# Designing a nanobody against a RelE/ParE family toxin

The target is a RelE/ParE family toxin from a type II toxin-antitoxin system in Devosia.

Target sequence: MPLEINRSPKAERDAFSIWDYIAPHNPTAAEKMLRRIDKAIQMLAERPGNGRSYEEFGTGVRIFPVDNYMVFYRHSDTILTVIRILHAARDMTPDLFTD

The binder was a 126-residue nanobody, numbered sequentially along its chain rather than by an antibody scheme.

Starting sequence: EVQLQASGGGLVQAGGSLRLSCAASGRTSSIRVTAWFRQAPGKEREFVTAINLVGGSTSYTDSVKGRFTISRDNAKNTVYLEMNSLKPEDTAVYYCATGNPLLPPGLLREDDLLYWGQGTQVTVSS

This is the structural model for those sequences.
């Protein structure tokens, strides 16, 4: 049974930021990128262990790459929590993953 | 998991009206969007309309704008589709579907939705 998907407020804003970045140049590409990310999140709800563990960014934090973006998430037995969706070239610090 | 029950279809003459209902049960706290799709005989299933259950934003395919209205009653976990000025080309099985997609209602495709109802037949005679 797939986990229930919850996205943090920061992850929701990250998705908006990805759209805002790509869509002025190519709205079709922006939609395609968001759809690829969303399908990865759906797959992680079924197979939450598919991401790599990255405890240095927070307890229980896992990452999964989607093209130039990284999906940061945690999971319980019932819920997949998407913490952030960030560009892979961005400098990562633990404070990016606090609520 | 979420179960959806679509109802309200029937036979109506062109120019007539129908109201479809999509009642959700189960883990309804996990859903954020409800959409209606339709499939006419011999055709691919197509997007009709969707509503964001939290903010209430909506989207409609061009062929139904001004004639169809989607609305929600969150207390009853039910989404409605008011169909007015019906045309024979609106004849189809109407399916409701729900999920928590990352994309807004205006960009949804079939595979963005997780839970699907069994459909309800709408037939518009000329």

The site on the toxin combines strand residues (E4 to R7, I79 and I85) with helical surfaces running from P9 to W19 and from E31 to I41. All structures and binding outcomes here were computed, and none was measured. Each design was made from the current lead and compared with it, beginning with the starting nanobody, for which no reliable binding pose was predicted.

## CDR3 along the helices and the strand edge

L103V + D112E, both in CDR3, was predicted to be helpful and became the current lead. The nanobody now had a defined pose, with V103 resting against the toxin's R35 and E112 forming a salt bridge to the same arginine. Arginine suits both partners, offering a hydrocarbon stem and a charged tip, although E112 also lay near the like-charged target residue D38. Neither substitution could be credited alone.

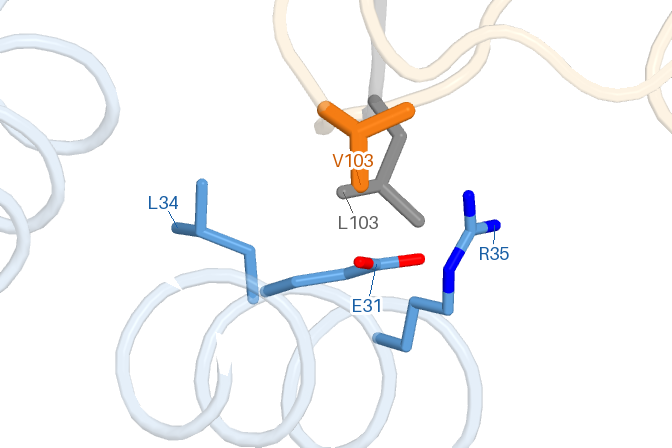
L103V near target E31, L34 and R35, with the old side chain in gray, the new one in orange and target residues in blue. The close-ups each come from a single predicted structure, whose polar contacts are dashed; the text follows the consensus of the predictions, so the two can differ.

P104V was predicted to destabilize the complex. The proline had lain against the toxin's W19, and with valine the pose became uncertain. Proline both stacks well on aromatic rings and restricts the backbone, so a similarly sized hydrophobic residue may have been unable to hold the loop in shape.

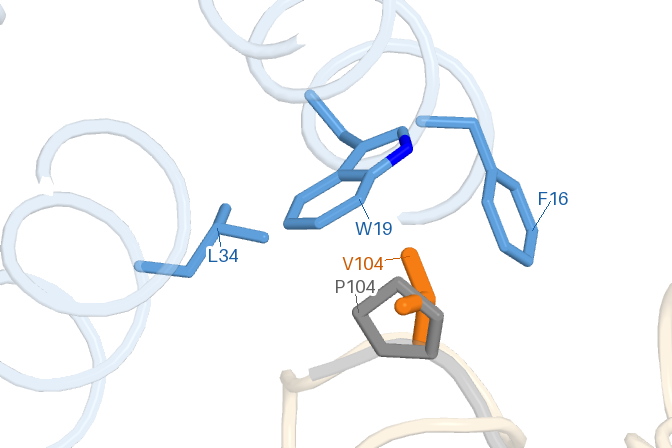
P104V beside target F16, W19 and L34.

With N100D + V103G, predicted affinity decreased sharply. The binder's N100 had hydrogen-bonded to target R7 and the backbone of I5, while V103 had covered R35. The variant had no dependable pose. Aspartate lacks asparagine's side-chain hydrogen-bond donor, and glycine removes packing and loosens a loop, so either could have contributed.

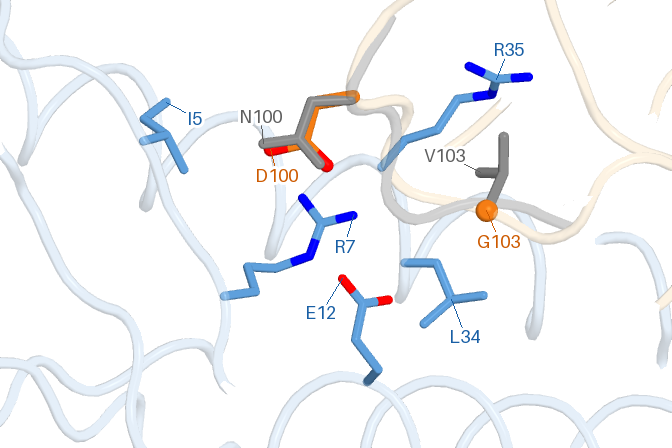
N100D + V103G laid onto the earlier design's pose, with target I5, R7, E12, L34 and R35.

N100L on its own made the modelled interaction weaker. Again no clear pose emerged. Leucine is close to asparagine in size but cannot make its side-chain hydrogen bonds to target I5 and R7, which suggested that this spot beside the strand preferred a polar group.

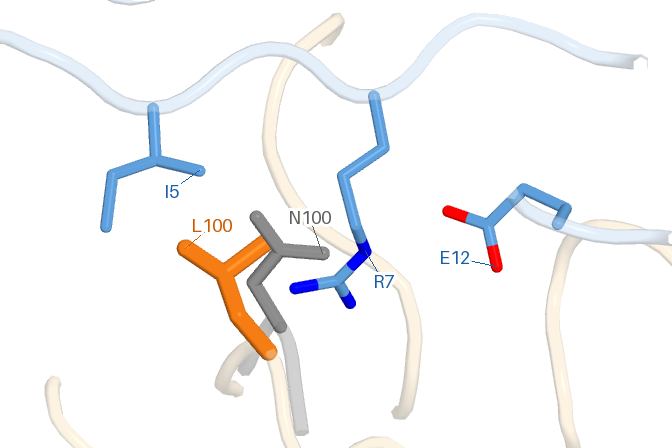
N100L next to target I5, R7 and E12.

L107V was predicted to stabilize the complex greatly, and it was carried forward. Like leucine, valine touched target W19 and E31 and made a backbone hydrogen bond to R35. Elsewhere, the repulsive approach of binder E112 to target D38 disappeared, but so did the N100 side-chain bond to target R7 and a salt bridge from binder R109 to target E31. The shorter side chain may have let the loop settle better, though the contacts did not explain so large a gain.

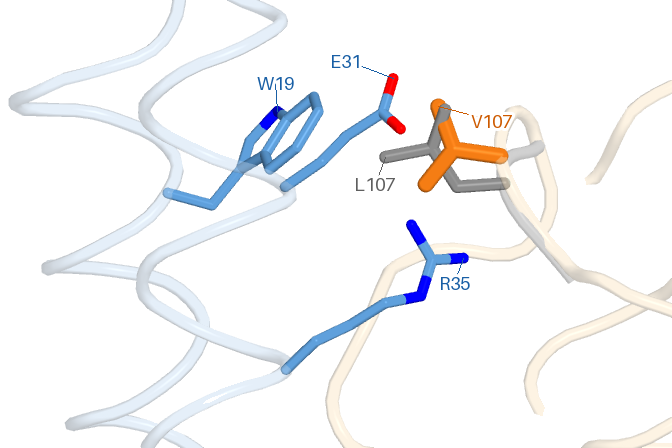
L107V among target W19, E31 and R35.

N100L + L102N was predicted to be very harmful. The binder's L102 had been tucked among the toxin's R7, A15, L34, I37, D38 and I85, with its backbone bonded to D38, while N100 had kept a backbone bond to R7. The variant could not be placed reliably. Burying an amide in that largely hydrophobic pocket was probably costly, but N100L had already been unfavorable in an earlier lead and may have shared the blame.

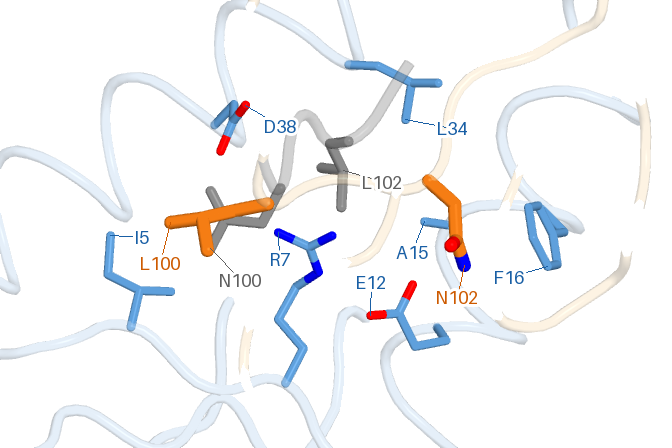
N100L + L102N superimposed on the earlier design's pose, with target I5, R7, E12, A15, F16, L34 and D38.

## CDR1, CDR2 and the neighboring CDR3 contacts

Predicted affinity increased with S29F + G55V, which became the new lead. In CDR1, S29 had only grazed target E4 and N6, whereas phenylalanine packed against both and reached I79. In CDR2, G55 had made no lasting contact, whereas valine sat against target E12 and F16. Both additions plausibly covered surface that the small residues had left open, though their effects were not separated.

Nearby binder residues joined in: N52 hydrogen-bonded to target E12, V54 met P9, and R32 went from an unfavorable charge approach to packing against target R7.

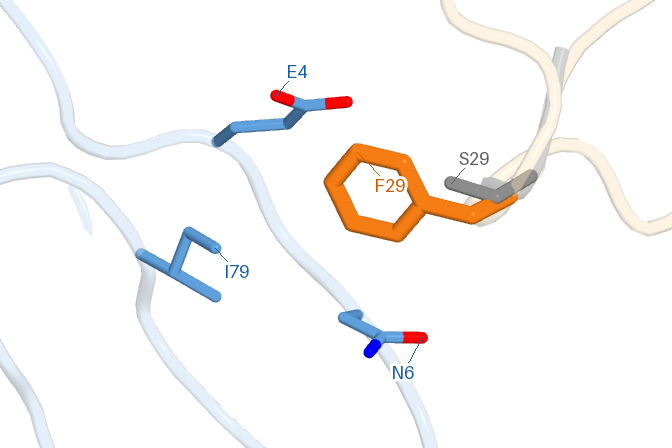
S29F with the target's E4, N6 and I79.

After P104I, the modelled interaction got much weaker. Isoleucine contacted target L34 and R35 in place of proline's partner W19. Binder V107 lost its backbone bond to R35, and binder R32 came away from target R7, although N100 regained its side-chain bond there. The shift fitted the idea that proline kept CDR3 in register.

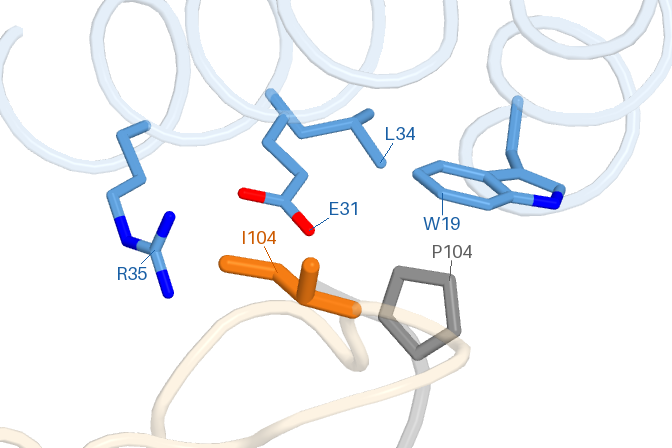
P104I amid target W19, E31, L34 and R35.

S30R + V55I was predicted to destabilize the complex substantially. Binder S30 had hydrogen-bonded to target E4 and touched E4 and N6; arginine made a salt bridge with E4 but no longer touched N6. Isoleucine at 55 kept target F16 but lost E12. Binder F29 also left N6 and R32 left R7, while the N100 bond to R7 returned. One or both larger side chains may have displaced the loops, outweighing the attractive charge pair.

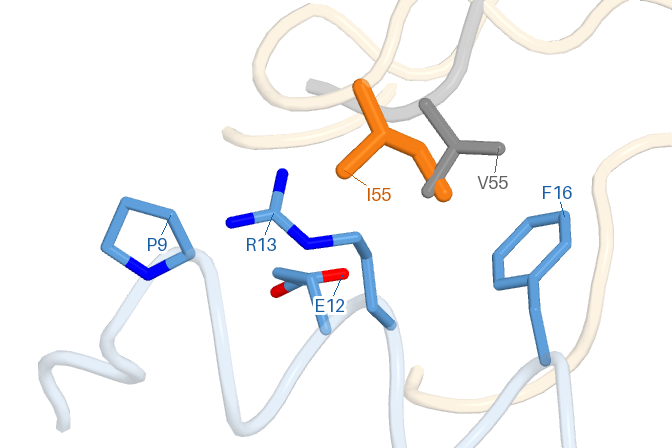
V55I near target P9, E12, R13 and F16.

E112D, which restored the starting residue, was predicted to be helpful and was kept. Aspartate preserved the salt bridge to target R35, and binder P104 and P105 gained contact with target F16. A shorter link to the arginine may have drawn CDR3 into a closer fit. This also hinted that L103V had been the useful half of the first design, although the background had changed since then.

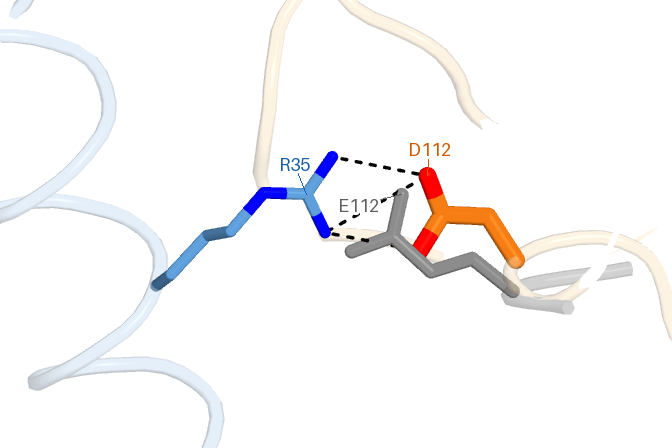
E112D facing target R35.

## The hydrophobic pocket and the face around F16

L102V + P104A brought a large decrease in predicted affinity. Binder L102 had filled the pocket lined by target A15, L34, I37 and I85, and P104 had lain across F16 and W19. With both made smaller, no convincing pose remained. Valine probably reached less deeply and alanine lacked the constraining ring, but their separate costs were unknown.

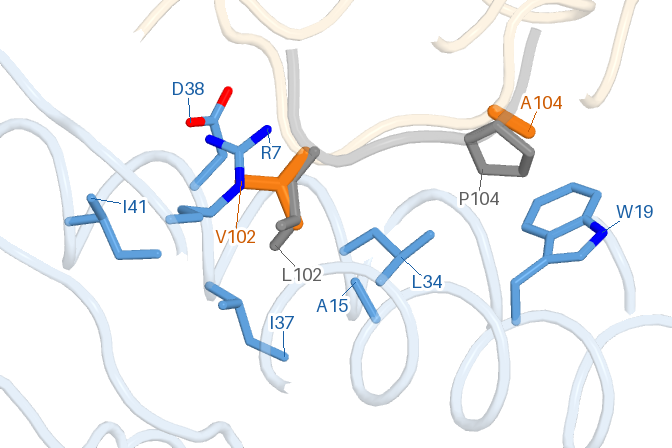
L102V + P104A with target R7, A15, W19, L34, I37, D38 and I41.

V54I was predicted to be harmless but no real improvement, so the lead kept valine. Both residues packed against the toxin's P9 and E12. This CDR2 position apparently had room for an extra carbon without gaining anything from it.

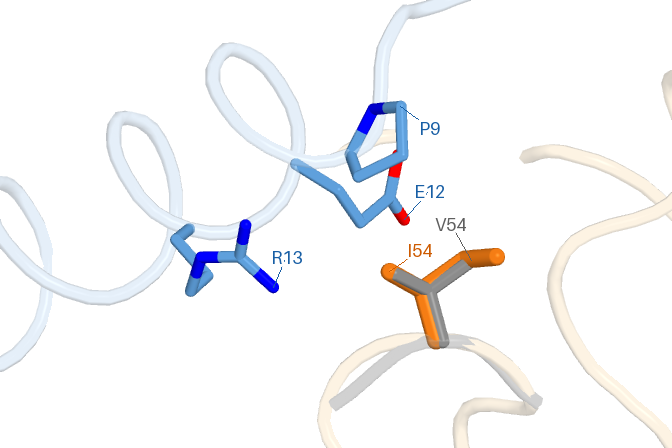
V54I beside target P9, E12 and R13.

## The loops around R7 and E12

P101N was predicted to be highly harmful. The backbone hydrogen bond from this CDR3 position to target R7 survived, and binder N100 gained a side-chain bond to R7, while binder R32 stopped packing against it. Those changes hardly accounted for the size of the loss. Proline may have been holding the backbone in a shape that presented the adjacent L102 to its pocket.

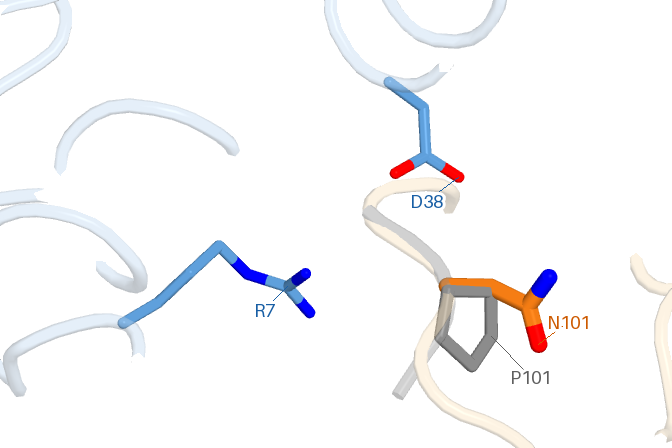
P101N with target R7 and D38.

The modelled interaction became far weaker with N52S + N100G. Binder N52 had hydrogen-bonded to target E12 and packed against F16, but serine lost the bond and only brushed the ring. Binder V55 also lost target E12 and R13, and S57 lost F16. Glycine at 100 retained the backbone bond to target R7. The lost contacts clustered in CDR2, suggesting that serine was too short, but added flexibility in CDR3 could also have mattered.

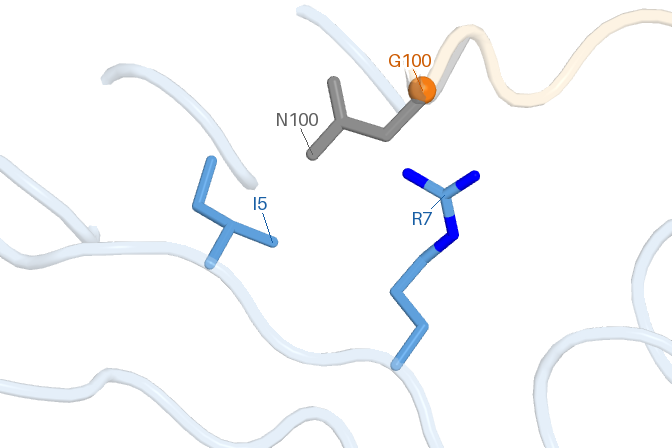
N100G near target I5 and R7.

P104L was predicted to destabilize the complex severely. Leucine still touched target F16 and W19, and binder N100 gained bonds to I5 and R7. In CDR1, however, S30 lost its hydrogen bond to target E4, and R32 lost its packing against R7 and E12. Reaching the same aromatic rings was not enough, which again pointed to proline's shape and backbone constraint.

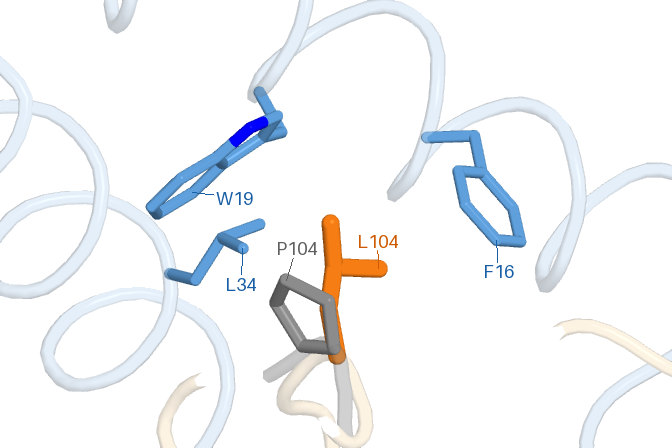
P104L against target F16, W19 and L34.

For N100T + P101Y, predicted affinity fell steeply. Both original residues had made backbone hydrogen bonds to target R7, and the variant had no trustworthy pose. A branched residue followed by a bulky aromatic may have distorted this stretch of CDR3, though the effect could not be assigned to either one.

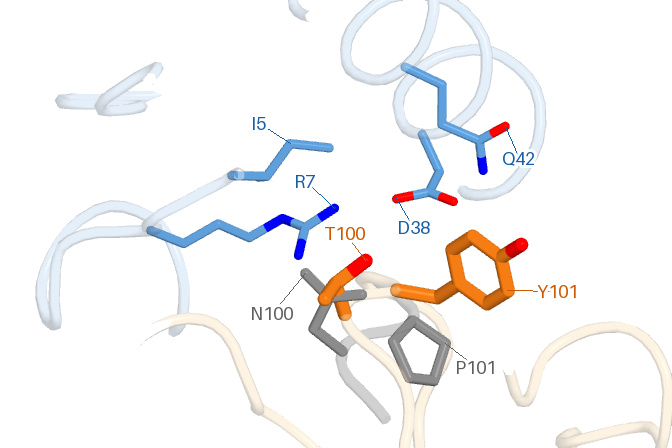
N100T + P101Y with target I5, R7, D38 and Q42.

## The assembled interface

The best design was the lead obtained with E112D, which differed from the start by S29F + G55V + L103V + L107V. It had a confidently modelled interface and far higher predicted affinity than the starting nanobody.

Best design: EVQLQASGGGLVQAGGSLRLSCAASGRTFSIRVTAWFRQAPGKEREFVTAINLVVGSTSYTDSVKGRFTISRDNAKNTVYLEMNSLKPEDTAVYYCATGNPLVPPGVLREDDLLYWGQGTQVTVSS

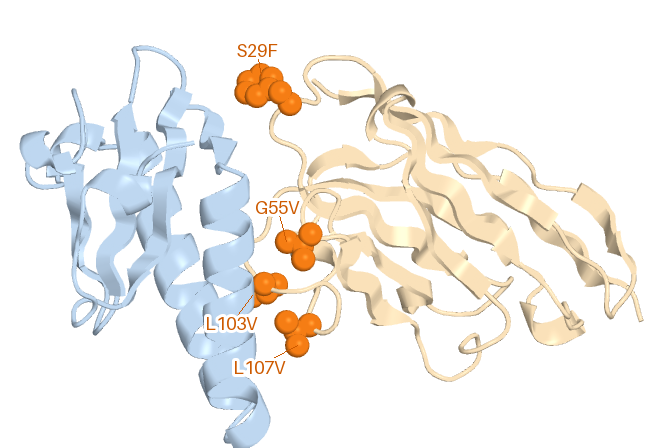
The whole final complex, with the target in pale blue, the binder in pale orange and side chains that differ from the start as orange spheres.

## What this target wants from a binder

The predictions favor a well-shaped CDR3 with leucine at 102 in the toxin's hydrophobic pocket, proline at 101, and prolines at 104 and 105 against the aromatic patch of F16 and W19. They favor asparagine at 100, whose backbone bonds to target R7. Around target E31 and R35, they favor compact valines at 103 and 107 and a short acid at 112, with binder R109 pairing with E31.

In CDR1, the favored arrangement has phenylalanine at 29 over target E4, N6 and I79, with R27 and S30 engaging E4 and R32 contacting R7 and E12. In CDR2, it has asparagine at 52 bonding to target E12, valine or isoleucine at 54, and valine at 55 against F16. Support for positions 29, 30, 52, 55, 102 and 103 came only from paired substitutions, and 27, 32, 105 and 109 were never varied.

The predictions argue against replacing P101 or P104, or putting leucine at 100. More tentatively, they disfavor a smaller or polar residue at 102 and extra bulk at 30 or 55. They also discourage chasing individual hydrogen bonds: whenever binder N100 regained its side-chain bond to target R7, binder R32 lost its packing there and predicted affinity dropped sharply.